Scientist: How does a binder grip a surface made largely of alanine, proline and methionine, with only a few polar side chains to aim at? That is the problem at this site on UPF0235 protein SAE02_22440, from Alphaproteobacteria.

Target: MPFKPVADGVRIAVRLTPKASRNAIAGIASSGQGETVLKVMVTAVPEAGKANEALIKLLAKEWGIAKSSISLVAGATDRNKIVHVAGDAADLMARLSHGGVIRTDT

Starting minibinder, 92 residues: SKIKELIVYARALVRLVRIWYERKIKGYTMANMFANELKKILKEEKGLSKNFKKFLKDLIKVFENFVKTGKLSEKDIKKLEKEFEKVVKENQ

In silico complex, binder last:
């Protein structure tokens, strides 16, 4: 499960693929050990600052939330990242439920 | 504590189900993922009270029925909310 509600928002396990052909949330994939991650593609180069900025921008756009509410809490230099989205956890998860890419679990 | 973390987690899920019901959101993929996660919690966690286990079992059923039928019942949601209130009170 890539989404974990916490007291001040939602934590999201992300696998980021830089230098992709497009910016997209690509679905949910196995990360091994029975865990799953949200796959995200960005066109930005893998240099940590640029790909990370593109990730945050894409998630903010796709979920209709402020970029300032999104931060990396782990994996700044790693393809496997933990993202924190600040806010009401239930309201955020409801937005994520409505987002097209999460719905497609394909 | 682990129990306090689980209470935060459970509170978010009960509220989410209420939002899905009120806004007619078809959160089937997420409902299935949470049902499976809650089953792991029931199996693996050893400090759960009788009231907390009952609440988690009923929450799993609500998620599973939602995935299967596409429907949520306000009666079932109100029951979950009351059961969760008991869990919160016993952990104050």
């Amino acid at each position: 499960m890539p989404f974990k509600p916490v007291a001040d928002g939602v934590r999201i396990a992300v696998r980021l693929t830089p230098k992709a052909s497009r910016n997209a949330i690509a679905g949910i994939a196995s990360s091994g050990q029975g865990e799953t991650v949200l796959k995200v593609m960005v066109t930005a180069v893998p240099e940590a600052g640029k790909a990370n900025e593109a990730l945050i921008k894409l998630l903010a756009k796709e979920w209709g939330i402020a970029k300032s509410s999104i931060s990396l809490v782990a994996g700044a230099t790693d393809r496997n990242k933990i993202v924190h989205v600040a806010g009401d956890a239930a309201d955020l998860m409801a937005r994520l439920s409505h987002g097209g890419v999460i719905r497609t679990d394909t | 504590s682990k129990i306090k973390e689980l209470i935060v987690y459970a509170r978010a899920l009960v509220r989410l189900v209420r939002i899905w019901y009120e806004r007619k959101i078809k959160g089937y993929t997420m409902a299935n993922m949470f049902a499976n996660e809650l089953k792991k919690i029931l199996k693996e966690e050893k400090g759960l009270s009788k009231n907390f286990k009952k609440f988690l079992k009923d929450l799993i059923k609500v998620f599973e029925n939602f995935v299967k039928t596409g429907k949520l019942s306000e009666k079932d949601i109100k029951k979950l909310e009351k059961e969760f209130e008991k869990v919160v009170k016993e952990n104050q």

Colleague: All structures and binding outcomes here are computed, not measured. On the binder's first helix, V8, Y9 and A12 cover the target's P5 to A7, while L16 and I19 meet the target helix bearing A90, M93 and A94. W20 hydrogen-bonds to target S97, and R23 forms a salt bridge with target D91. From the second helix, M30, M33 and F34 reach a nonpolar patch that includes target M1, F3 and M93. Each mutant is made from and compared with the incumbent, the best design so far.

Scientist: Could R15W+W20A weaken the interaction?

Colleague: Yes, it likely weakens it greatly. Binder R15 only grazes target D88 and A90, but W20 packs against target S97 and offers a hydrogen bond that alanine cannot. That loss is a plausible cause, though the mutant has no reliable modelled placement.

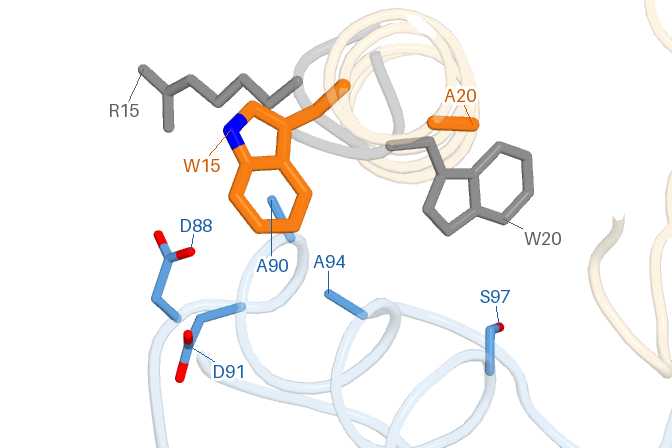
Binder R15W+W20A near target D88, A90 and S97, with old side chains gray, new ones orange and target residues blue. These views use one predicted model apiece and draw its polar contacts as dashes; the text goes by what most predictions agree on, which may be fewer bonds.

Scientist: Is W20F+M33Y better, worse or a tie?

Colleague: Far worse, by prediction. F20 still touches target S97 but cannot hydrogen-bond to it. Y33 bonds to the backbone of target M1, yet gives up methionine's packing against target F3 and I28. Either substitution could be responsible.

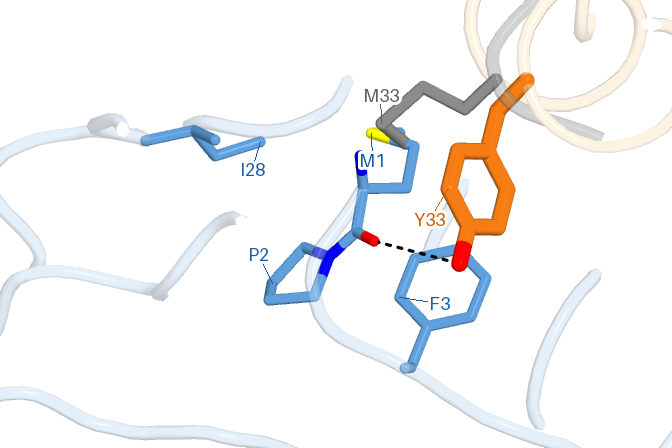
Binder M33Y beside target M1, F3 and I28.

Scientist: Say we put in Y9W+L13V. Gain, loss or no real change?

Colleague: A predicted loss. W9 rests on target P5 as tyrosine does, and V13 loses a faint touch on target M93. Binder M33 and F34 also let go of target F3 and P5, respectively, suggesting that the second helix sits differently.

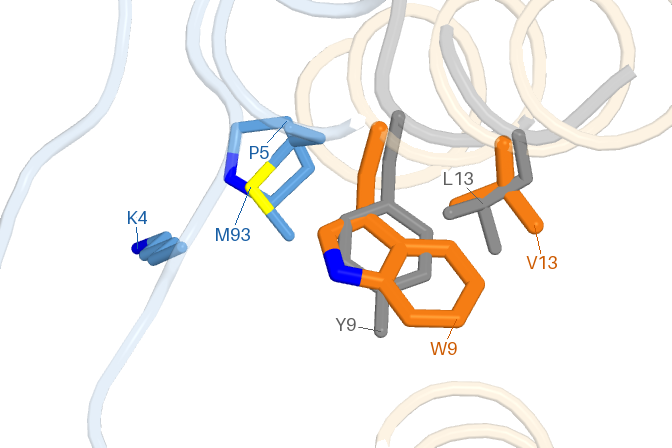
Binder Y9W+L13V with target K4, P5 and M93.

Scientist: Might L13M+M30Q weaken binding?

Colleague: Yes, a large drop is expected. M30 nestles among target F3, M93 and L96, whereas Q30 hydrogen-bonds to target S97 and the M93 backbone. Those bonds may not repay the lost nonpolar packing. M13, which has no lasting target contact, could also contribute.

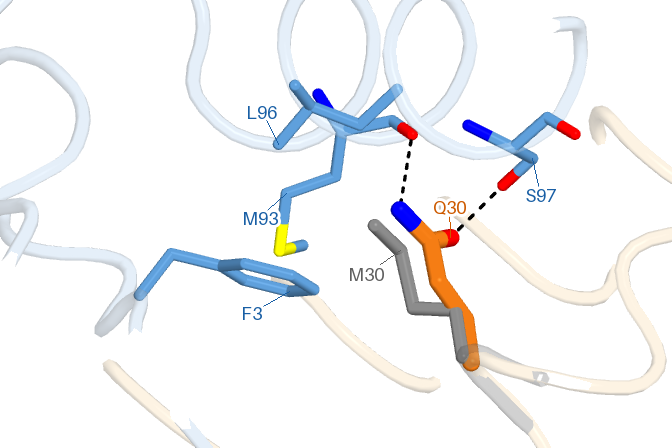
Binder M30Q among target F3, M93, L96 and S97.

Scientist: How would you rate I19L+F34W?

Colleague: Much worse in the predictions. In the incumbent, I19 covers target A90 and A94, and F34 meets target M1, P5 and M93. Tryptophan may be too bulky there, but the mutant's position is too uncertain to tell.

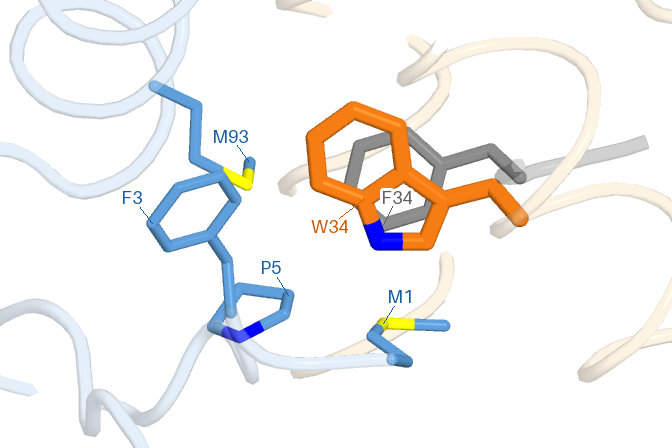
Binder F34W with target M1, P5 and M93.

Scientist: Suppose we introduce R15Y+L16F. Gain or loss?

Colleague: A heavy computed loss, with no dependable bound arrangement. L16 lies against target M93 and A94, where a rigid ring may not fit, although the effect of Y15 can't be separated out.

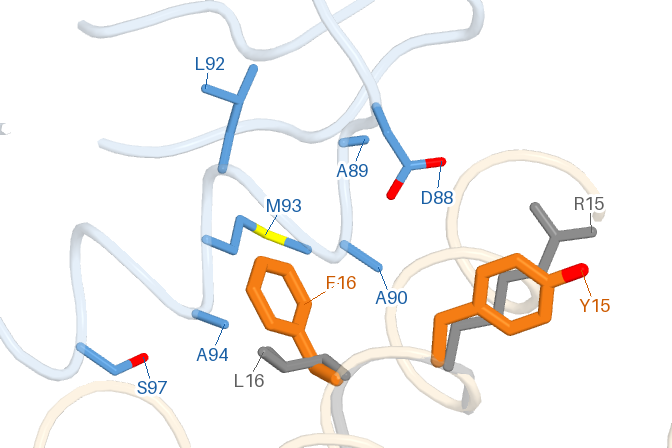
Binder R15Y+L16F, overlaid on the incumbent's pose, near target D88, A90, M93 and A94.

Scientist: Could R15Y+F34E loosen the complex?

Colleague: Yes, severely, the prediction says, and the mutant cannot be placed with confidence. Glutamate brings a charge to the spot where F34 meets nonpolar target M1, P5 and M93. That is probably costly, but R15Y again clouds the cause.

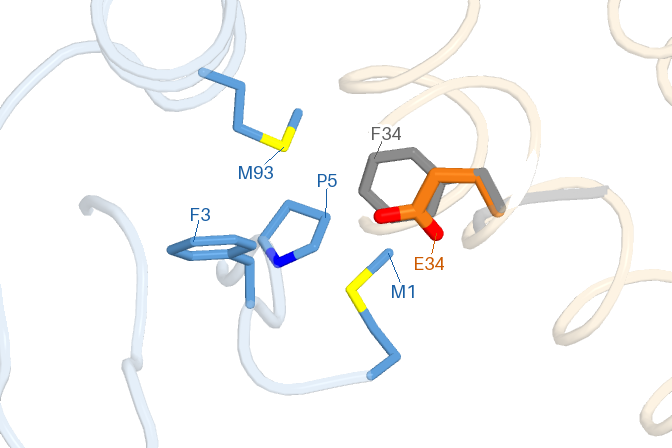
Binder F34E, overlaid on the incumbent's pose, near target M1, P5 and M93.

Scientist: Better, worse or level for F34L+E37G?

Colleague: Better, as computed, so both substitutions carry forward. L34 keeps only target M1 from phenylalanine's partners, and G37 drops glutamate's glancing contact with that residue. Binder M30 gains target M1, while M33 loses target F3. A smaller side chain at 34 may let the helix settle, but the contacts don't clearly explain the gain, and neither substitution can claim it alone.

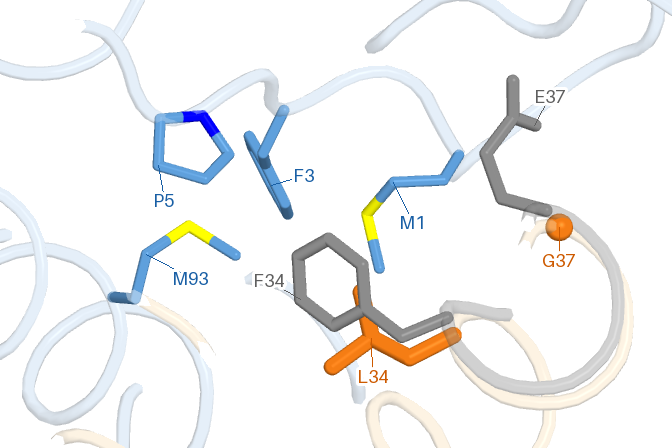
Binder F34L+E37G with target M1, F3, P5 and M93.

Scientist: Say we add V17I+W20F. What happens to binding?

Colleague: A modelled loss. Position 17 has no steady hold on the target with either residue. F20 keeps the packing against target S97 but lacks the hydrogen bond, which seems the likelier cause. A new salt bridge from binder R15 to target D88 doesn't rescue it.

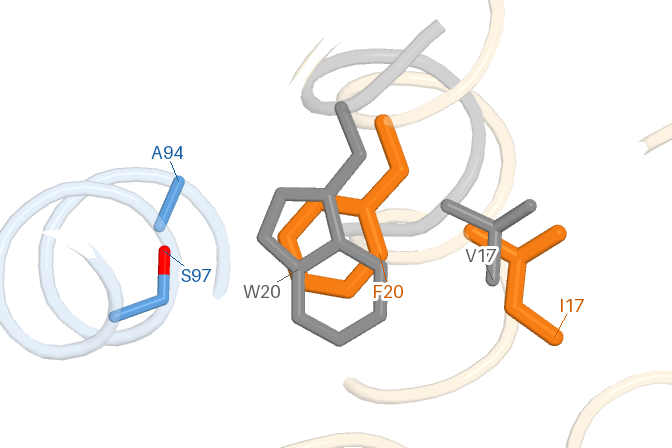
Binder V17I+W20F with target A94 and S97.

Scientist: Could V8D+L13I weaken the interaction?

Colleague: Yes, it is predicted to. V8 packs against target V6 and A7, whereas D8 merely brushes A7. Position 13 skims target P5 either way. Aspartate probably suits this nonpolar edge poorly.

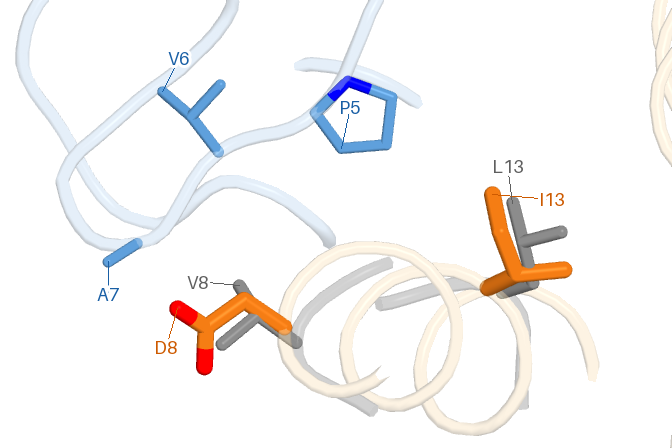
Binder V8D+L13I beside target P5, V6 and A7.

Scientist: Where does A12I+L16M rank against the incumbent?

Colleague: Far below it, by prediction. I12 adds target A89 and A90 to its contact with P5, and M16 adds target A90 to M93 and A94. But binder V8 loses target V6 and A7. Extra bulk may lever that end of the helix away, so new contacts needn't mean a better fit.

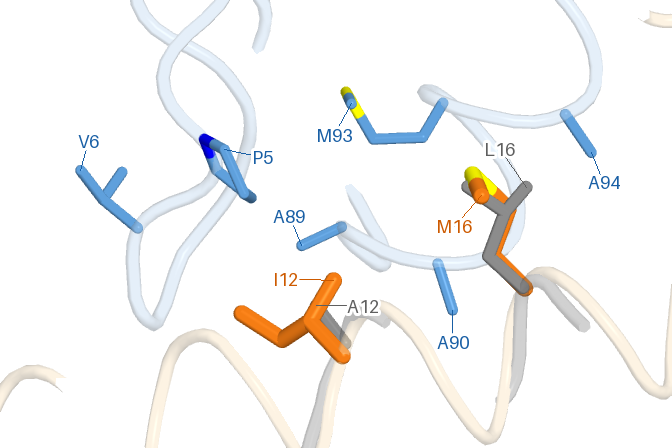
Binder A12I+L16M with target P5, A89, A90, M93 and A94.

Scientist: With R23K+M33W, is there a gain, a loss or little change?

Colleague: An expected loss. K23 keeps the positive charge but not the salt bridge to target D91, perhaps for want of arginine's reach. W33 retains methionine's contacts with target M1, I28 and I102, though binder M30 loses target M1.

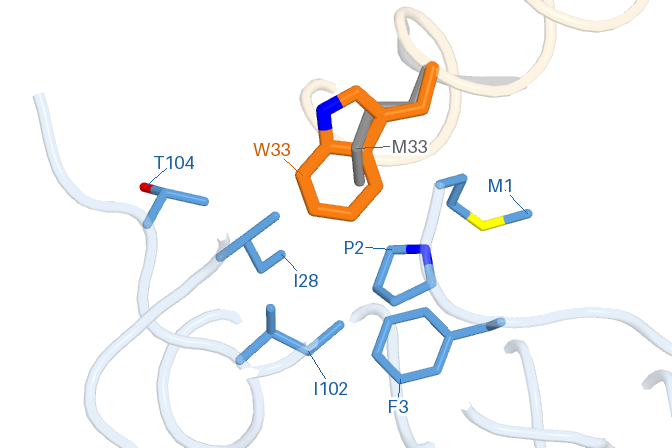
Binder M33W with target M1, I28 and I102.

Scientist: Would L16Y+M33Y weaken binding?

Colleague: Yes, sharply in the prediction, which yields no trustworthy complex. Rigid, hydroxyl-bearing rings replace L16, against target M93 and A94, and M33, against target M1, I28 and I102. Crowding at either place is possible.

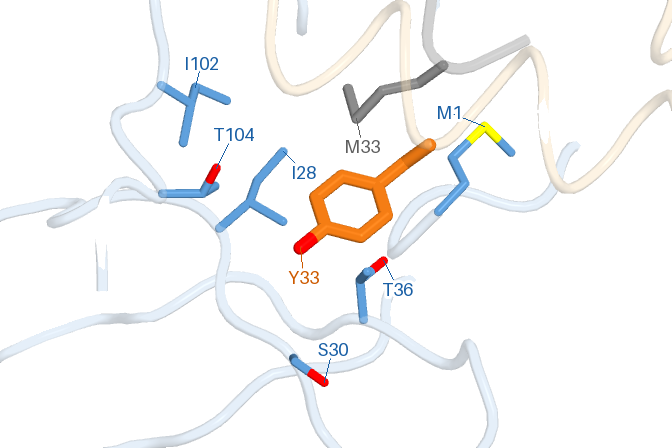
Binder M33Y near target M1, I28 and I102.

Scientist: Would you call I19L+E44K better, worse or tied?

Colleague: Predicted better, and it becomes the incumbent. I19 was touching target A90 and D91, whereas L19 lies across target A90 and A94. Leucine's branching may fit those alanines better. Position 44 has no steady target contact before or after, but its charge reversal could matter indirectly, so the credit stays with the pair.

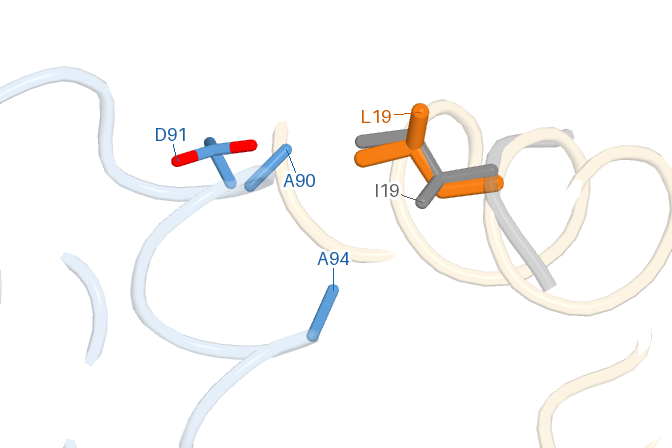
Binder I19L against target A90, D91 and A94.

Scientist: Say we build in R23E+L34F. Gain or loss?

Colleague: A large predicted loss. E23 forfeits the salt bridge and carries the same charge as target D91. F34 adds target M93 to its contact with M1, but binder M30 loses target M1 and S97. Both charge and packing may be involved.

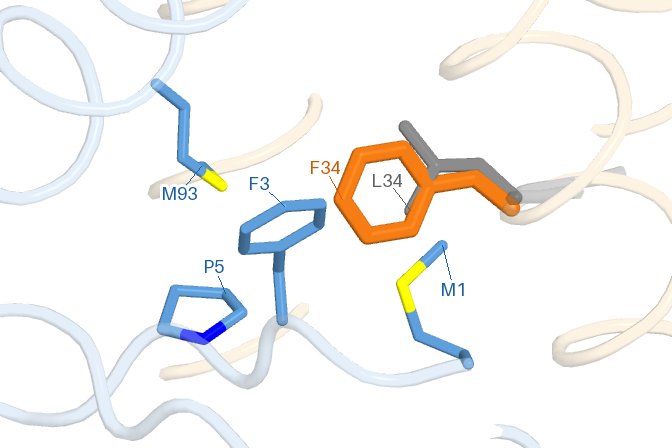
Binder L34F with target M1, F3, P5 and M93.

Scientist: Could Y9R+L19F weaken the grip?

Colleague: Yes, it is computed to be far weaker. R9 keeps tyrosine's contact with target P5 but brings a positive charge close to target K4, inviting repulsion. F19 spreads onto target D91 as well as A90 and A94, and may be oversized. Binder M30 also loses target M1.

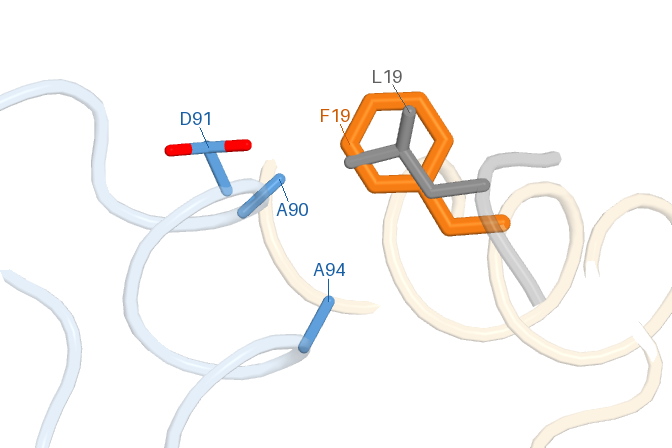
Binder L19F against target A90, D91 and A94.

Scientist: What's the verdict on L19A+K40I?

Colleague: Far worse, as modelled, with no credible placement. Alanine is probably too short to cover target A90 and A94 as L19 does. K40 only skims target G34, but its replacement can't be cleared of blame.

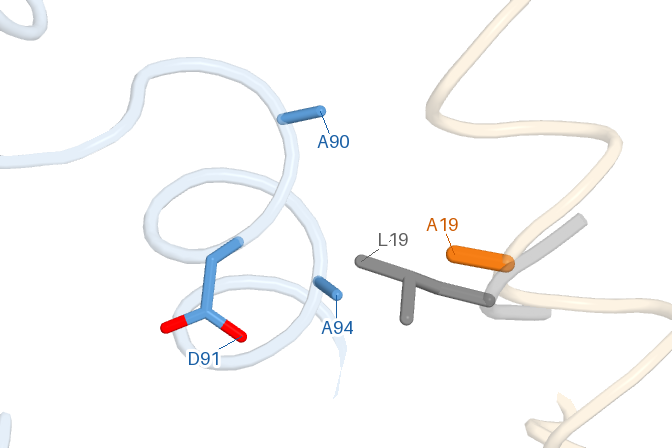
Binder L19A with target A90, D91 and A94.

Scientist: If we make L16M+R23I, does binding rise, fall or hold?

Colleague: It is predicted to fall steeply. Isoleucine cannot form R23's salt bridge with target D91, and methionine may fit target M93 and A94 less neatly than L16. The mutant's geometry is too uncertain to confirm either cause.

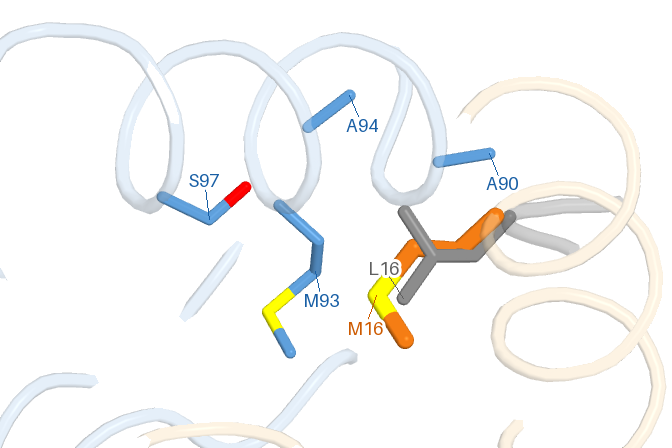
Binder L16M near target A90, M93, A94 and S97.

Scientist: Which design comes out best overall?

Colleague: The one carrying I19L+F34L+E37G+E44K. It is predicted to bind better than the start, and its interface is modelled with confidence.

Final design: SKIKELIVYARALVRLVRLWYERKIKGYTMANMLANGLKKILKKEKGLSKNFKKFLKDLIKVFENFVKTGKLSEKDIKKLEKEFEKVVKENQ

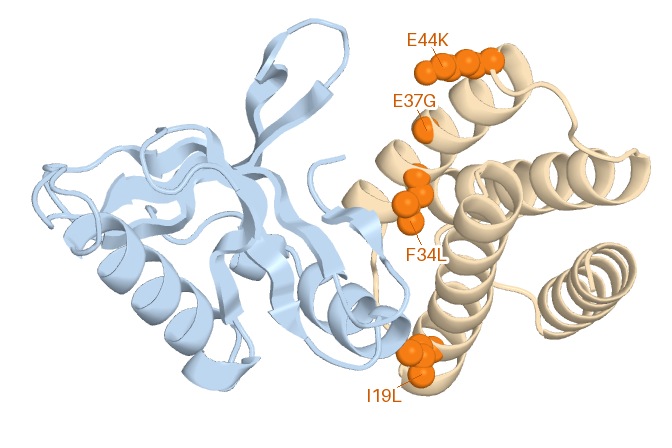
The whole final complex, with the target pale blue, the binder pale orange and the side chains of I19L+F34L+E37G+E44K as orange spheres.

Scientist: So what does this target want from a binder?

Colleague: The substitutions come in pairs, so each position's preference is an inference. The predictions favor closely fitted nonpolar side chains on the first helix: V8, Y9 and a small A12 over target P5 to A7, then L16 and L19 against target A90, M93 and A94. On the second helix they favor flexible M30 and M33 and a modest L34 around target M1, with M30 also reaching target F3, M93 and L96. Two polar anchors complete the interface: W20 donating a hydrogen bond to target S97, and R23 pairing with target D91.

They disfavor losing either anchor, even to a similar residue, and putting charged or polar groups at binder 8, 30 or 34. They also weigh against a positive charge beside target K4, extra bulk at binder 12, alanine at 19, and aromatic rings at 15, 16, 19, 33 or 34.